Side-chain replacements in a minibinder against UPF0122 protein GX025_08570

The target is UPF0122 protein GX025_08570, from Bacillota.

Target sequence: MDDKTLHMTMLLDFYGELLTEKQRNFFEMYYNEDLSLAEMAELMGISRQGARDLIVRAEATLRETEEKIGLVKRYREQKAAINSMNEKLAELSRITEGRAKELALSIKDELLTMEN

Starting binder sequence: PHPFSEGNMTNEQHLEALVILLPIAAARHSGPAREAFLALLDRLDEIATMPEGEKEEALAEVFAEYRRIKNRLRAA

Co-folded model of the target and the binder:
Amino acid sequence: MDDKTLHMTMLLDFYGELLTEKQRNFFEMYYNEDLSLAEMAELMGISRQGARDLIVRAEATLRETEEKIGLVKRYREQKAAINSMNEKLAELSRITEGRAKELALSIKDELLTMEN
Amino acid sequence: PHPFSEGNMTNEQHLEALVILLPIAAARHSGPAREAFLALLDRLDEIATMPEGEKEEALAEVFAEYRRIKNRLRAA
Repeated sequence: MDDKTLHMTMLLDFYGELLTEKQRNFFEMYYNEDLSLAEMAELMGISRQGARDLIVRAEATLRETEEKIGLVKRYREQKAAINSMNEKLAELSRITEGRAKELALSIKDELLTMEN
Repeated sequence: PHPFSEGNMTNEQHLEALVILLPIAAARHSGPAREAFLALLDRLDEIATMPEGEKEEALAEVFAEYRRIKNRLRAA
């Protein structure tokens, strides 16, 4: 699996609206369609160096935005915390009875609502 | 902890990234595209229980299919 492509696809999903439509389309052609810079340059009517410059600048913008805002990091940490809580609640529900068990199951239901 | 790097990602990190990507893609689409992304998400549940040695190829195939679906949507 191409780690850079996966990483850039993630950043695009979170921050793609910060790019112009031209930048977004260009980024998707490069990373999601595996077009070469020559092919992209031809399709967009620009030089190969121009195509390279656009990709490099878009990548820098997306990385710098995640470094400053951290939405991907925050989303990842939130899901990890919810998963950890679900595991603990499952254990609690197995070792308790009555109202304590019912409360644990109710909290698990609330966490599922947060994920959806 | 840093969730993603551009090299040396583990199978667990690949799985984690796809678990984030697929629900977002499914939420943004409807009809056959949504169903395709949800099917890939179900596939990740199966992959999570695979022997570690089998996960790499299976995860790569999920990401490849994710990209193929995205490409079809962009071309339309």

All structures and outcomes here are computed predictions, and no binding has been measured.

The binder's loop residue Met9 lies against target Asp3 and Leu6, with a backbone hydrogen bond to Asp3. How does Met9Gly compare with the starting design?

Result: The modelled interaction gets weaker, so the start remains the running best. No reliable pose emerges, but glycine probably sacrifices packing and loosens the loop.

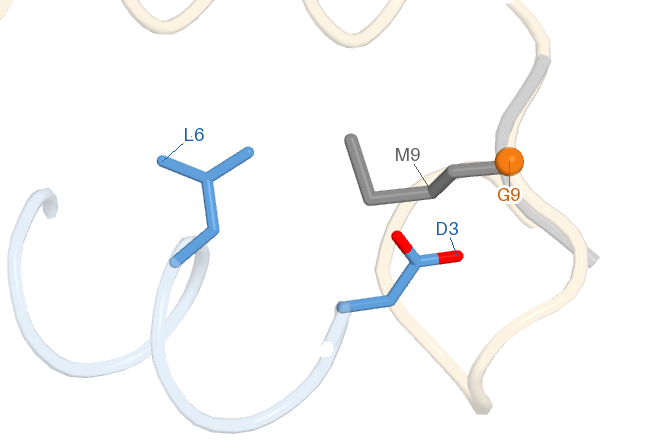
Met9Gly, with the old side chain in gray, the new residue in orange and target Asp3 and Leu6 in blue. The close-ups each come from a single predicted structure, whose polar contacts are dashed; a bond that most other predictions lack is treated as absent in the text.

In binder helix 3, Arg67 touches target Thr5, hydrogen-bonds to the Tyr31 backbone and forms a salt bridge with Asp34. What does Arg67Tyr do?

Result: It is predicted to destabilize the complex greatly. The variant's placement is uncertain, though losing the charge that pairs with target Asp34 is a likely cause.

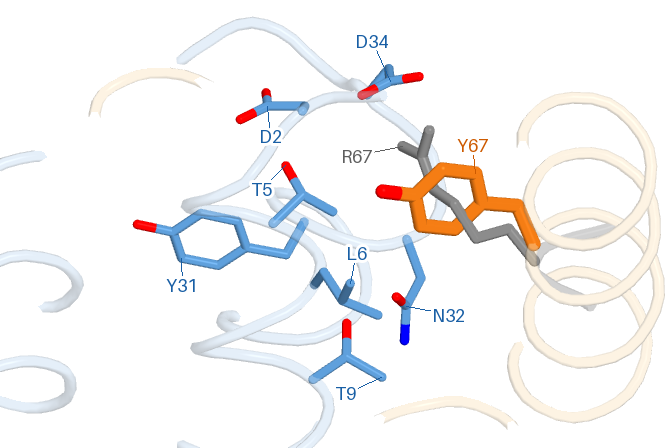
Arg67Tyr laid onto the earlier pose, near target Thr5, Tyr31, Asn32 and Asp34.

Binder Lys70, also in helix 3, forms a salt bridge with target Asp13. How does Lys70Ile fare?

Result: This variant scores far below the running best and has no dependable pose. Isoleucine presumably deprives target Asp13 of a positive partner and offers nothing in exchange.

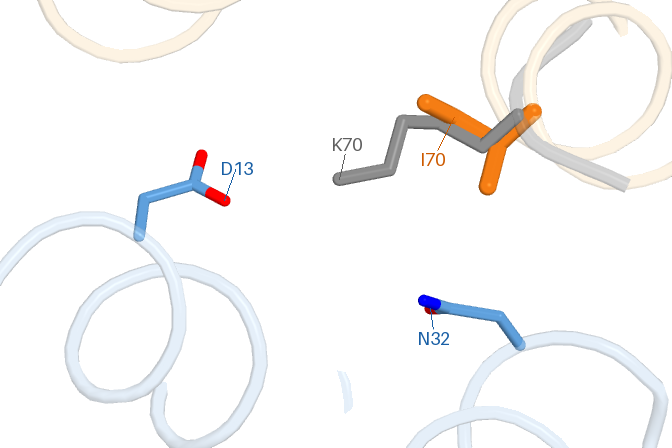
Lys70Ile laid onto the earlier pose, with target Asp13 and Asn32.

His14, in binder helix 1, rests on target Met1 and hydrogen-bonds to Asp3. What follows from His14Phe?

Result: The modelled interaction gets weaker, and the contacts cannot be assigned reliably. Phenylalanine keeps a ring but cannot make the hydrogen bond, which may explain the loss.

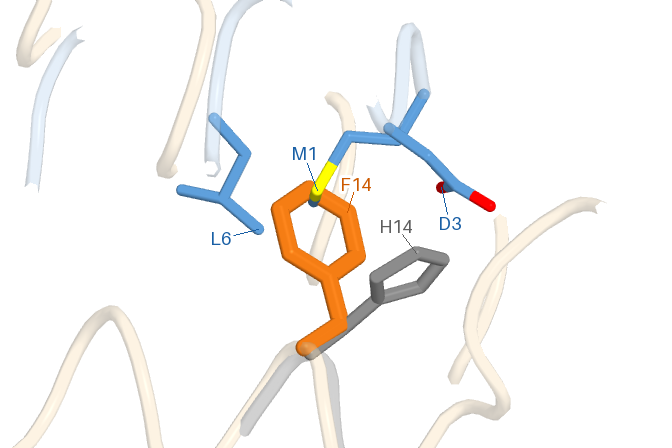
His14Phe laid onto the earlier pose, with target Met1, Asp3 and Leu6.

What if the same histidine, beside target Met1 and Asp3, undergoes the replacement His14Lys?

Result: Lysine also scores below the running best, with no trustworthy pose. A positive charge near target Asp3 seems insufficient, so side-chain shape and hydrogen-bond geometry may matter too.

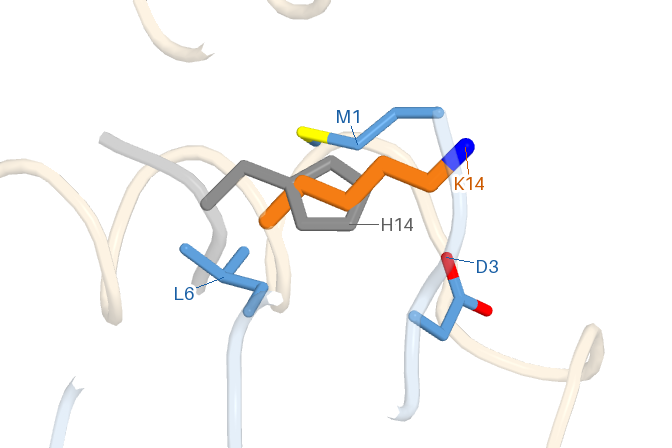
His14Lys with target Met1, Asp3 and Leu6.

His2, in the binder's N-terminal loop, only grazes target Arg76. What is the effect of His2Pro?

Result: The modelled interaction gets much stronger, and this variant becomes the running best. The Pro2 backbone hydrogen-bonds to target Arg76, which gains contact with binder Pro1 and loses contact with binder Ile20. Proline restricts the backbone and may hold the loop in a shape suited to that arginine.

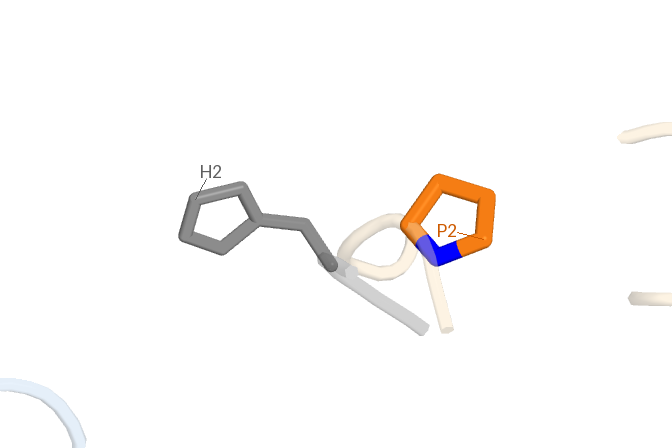
His2Pro, with no target residue close enough to be drawn.

With Pro2 in place, Arg28 in binder helix 1 forms a salt bridge with target Asp13 and hydrogen-bonds to its backbone. How does Arg28Glu compare?

Result: It scores far below the running best. The binding arrangement is unresolved, but glutamate would be expected to repel the aspartate that arginine attracts.

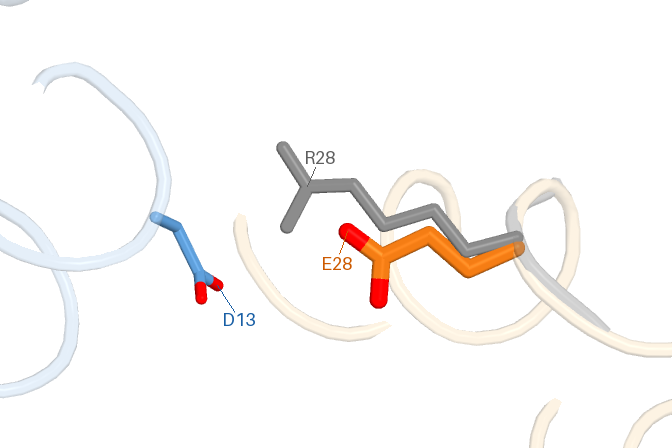
Arg28Glu laid onto the earlier pose, with target Asp13.

Binder Arg67 still meets target Thr5, Tyr31 and Asp34. What does Arg67Tyr do in the design carrying Pro2?

Result: Again the modelled interaction gets much weaker, without a credible pose. The altered loop apparently cannot compensate for losing this arginine.

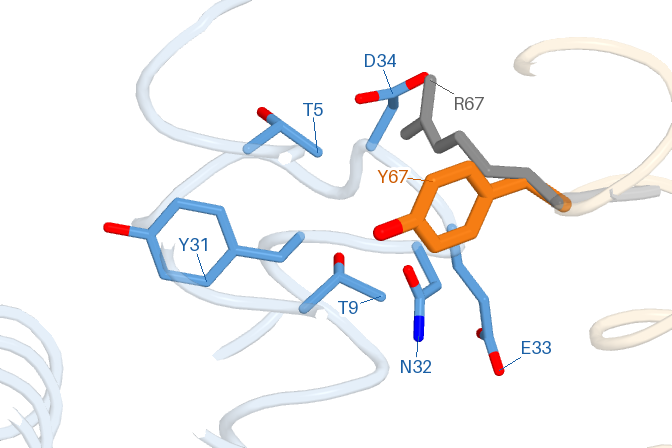
Arg67Tyr laid onto the earlier pose, near target Thr5, Tyr31, Glu33 and Asp34.

Ile20, in binder helix 1, nestles among target Met10, Phe14 and Tyr75. What happens with Ile20Met?

Result: The replacement is predicted to destabilize the complex severely, and its contacts are uncertain. Both residues are hydrophobic, so this patch may prefer isoleucine's compact, branched shape to a longer, flexible chain.

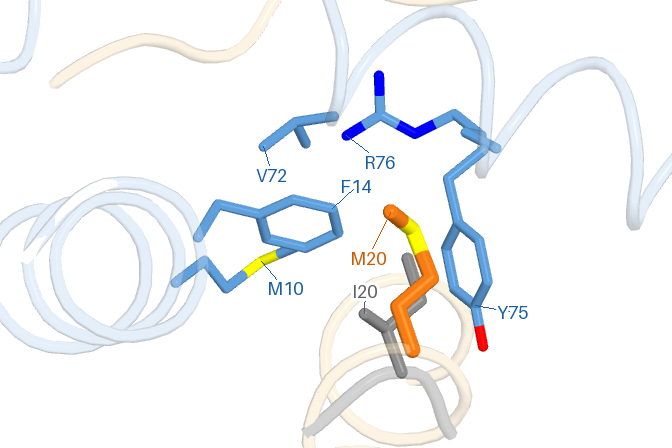
Ile20Met with target Met10, Phe14, Val72, Tyr75 and Arg76.

One helical turn along, binder Ile24 leans on target Phe14. How does Ile24Arg fare?

Result: It scores above the running best and is carried forward with Pro2. Arg24 keeps the contact with target Phe14 and adds packing and a salt bridge with Asp13, which loses its bridge to binder Lys70. Binder His14 also gains contact with target Leu6, and binder Phe63 with target Thr9. Arginine probably suits this spot because its hydrocarbon stem can cover the ring while its tip pairs with the acid.

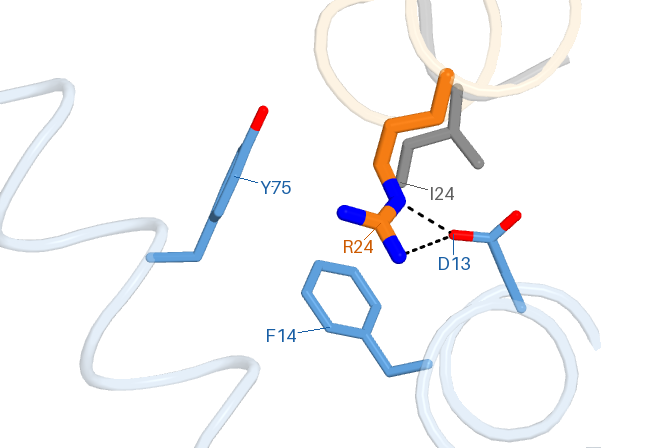
Ile24Arg with target Asp13, Phe14 and Tyr75.

In this running best, binder Arg67 retains its contacts with target Thr5, Tyr31 and Asp34. What does Arg67Lys change?

Result: The modelled interaction is about as strong as before, and Arg67 stays. Lysine keeps only the salt bridge to target Asp34, while binder Lys70 gains one to target Glu28. This suggests that charge is the main requirement at position 67.

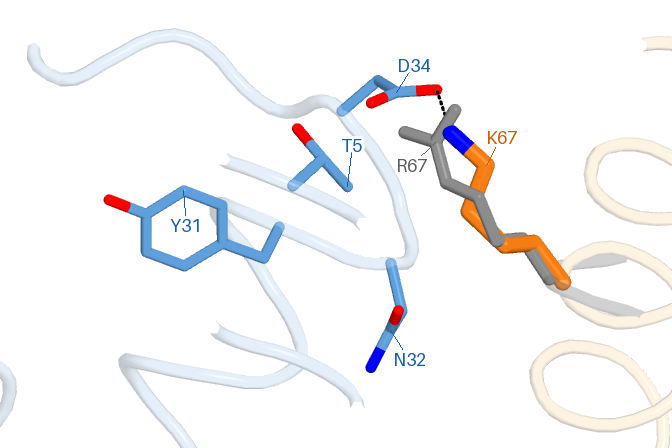
Arg67Lys with target Thr5, Tyr31, Asn32 and Asp34.

Binder His14 now touches target Met1 and Leu6 and hydrogen-bonds to Asp3. Where does His14Arg stand?

Result: It scores roughly level with the running best and is not adopted. Arginine preserves the packing and forms a salt bridge with target Asp3. Binder Glu6 gains a backbone hydrogen bond to target Lys4, while binder Asn8 loses its own to target Asp3, so the changes may cancel.

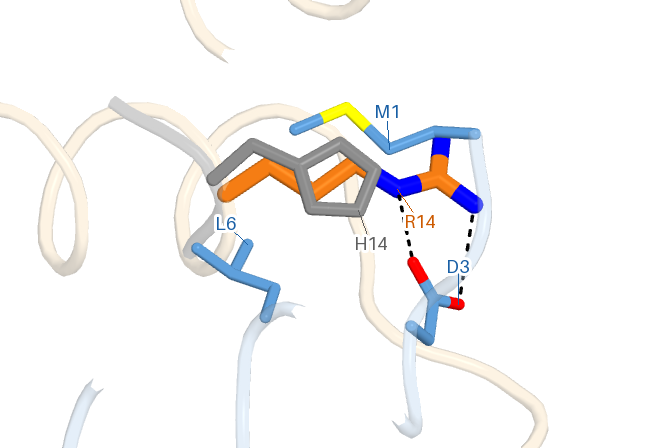
His14Arg with target Met1, Asp3 and Leu6.

What does Arg67His do at the binder position that meets target Thr5, Tyr31 and Asp34?

Result: A large destabilization of the complex is predicted. Histidine instead touches and hydrogen-bonds to target Thr9 and Asn32, and the binder's N-terminal loop loses some packing on target Lys4, Val72 and Arg76. Being short and mostly neutral, histidine probably cannot replace the bridge to target Asp34.

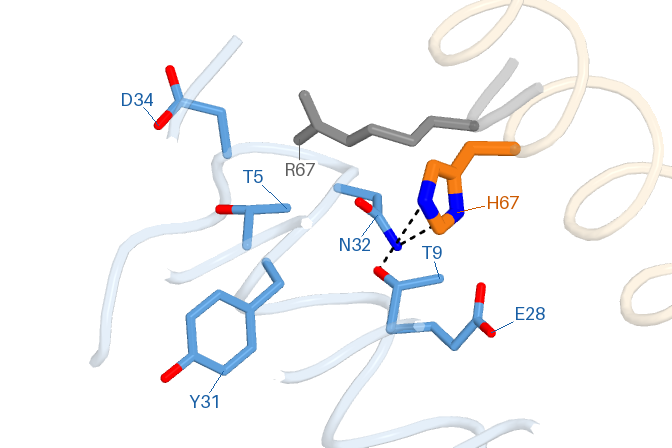
Arg67His near target Thr5, Thr9, Asn32 and Asp34.

Binder Arg24 lies against target Asp13 and Phe14 and pairs its charge with Asp13. What comes of Arg24Met?

Result: The modelled interaction gets weaker, so Arg24 stays. Methionine touches both residues but lacks the salt bridge. Target Asp13 regains a hydrogen bond from binder Tyr66 and a bridge from binder Lys70, which apparently do not make up the difference.

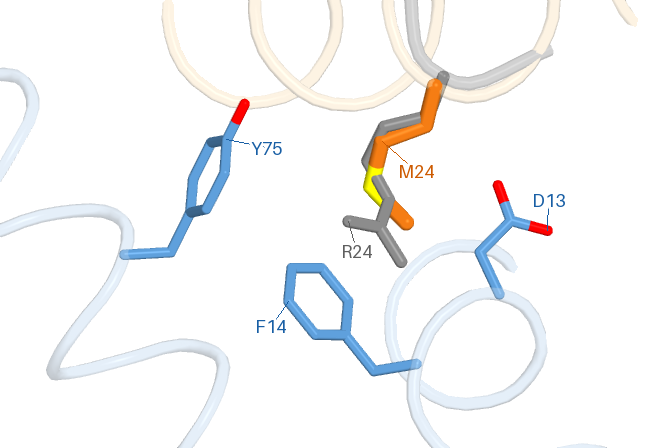
Arg24Met with target Asp13, Phe14 and Tyr75.

The binder's loop residue Phe4 sits against target Met10, Val72 and Arg76. How does Phe4Gln compare?

Result: The variant scores far below the running best. Glutamine finds no lasting contact, binder Pro1 and Pro2 lose their interactions with target Arg76, and binder Glu6 loses its hydrogen bond to target His7. The hydrophobic ring likely anchors the surrounding loop.

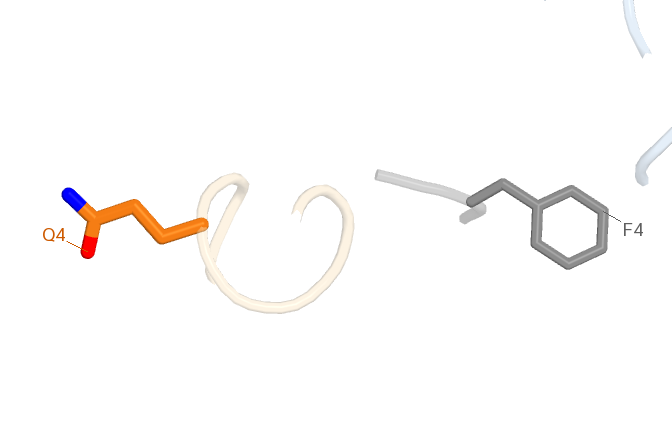
Phe4Gln with the old binder laid onto the new pose and no target residue close enough to be drawn.

Leu59, in binder helix 3, scarcely reaches target Met1. What does Leu59Val do?

Result: Predicted stability is essentially unchanged, and Leu59 is kept. Valine does settle against target Met1, but this peripheral contact seems to add little.

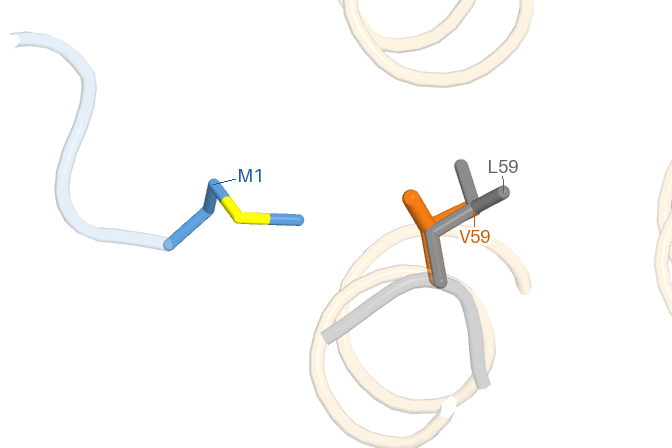
Leu59Val with target Met1.

The best design overall carries His2Pro and Ile24Arg. It scores far above the start, and its interface is predicted with confidence.

Final binder sequence: PPPFSEGNMTNEQHLEALVILLPRAAARHSGPAREAFLALLDRLDEIATMPEGEKEEALAEVFAEYRRIKNRLRAA

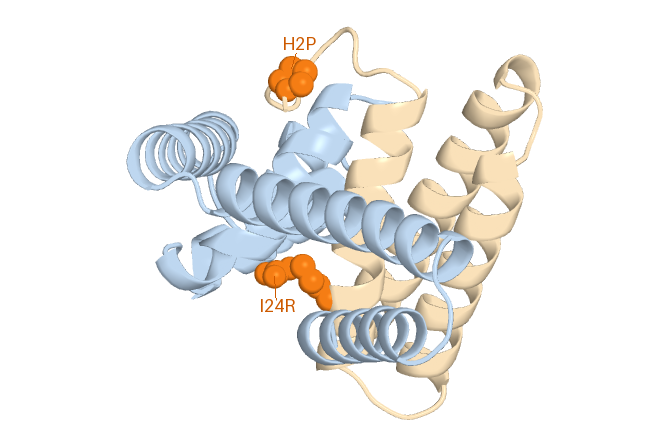
The final complex, with the target in pale blue, the binder in pale orange and the side chains from His2Pro and Ile24Arg as orange spheres.

Against this target, the predictions favor a binder that surrounds well-fitted hydrophobic contacts with positive charges. Binder Phe4 and Ile20 cover the patch around target Met10, and Pro2 presents the loop backbone to target Arg76. Arginines at binder positions 24 and 28 suit target Asp13, while arginine or lysine at 67 serves target Asp34. Binder position 14 does best with histidine or arginine, which combine packing with a polar link to target Asp3, and position 59 accepts leucine or valine.

The predictions disfavor removing or reversing the binder's positive charges at 24, 28 and 67, and likewise at 70, although that position is tested only before Arg24 is present. They also argue against glutamine at 4, glycine at 9, phenylalanine or lysine at 14, and even the seemingly conservative methionine at 20.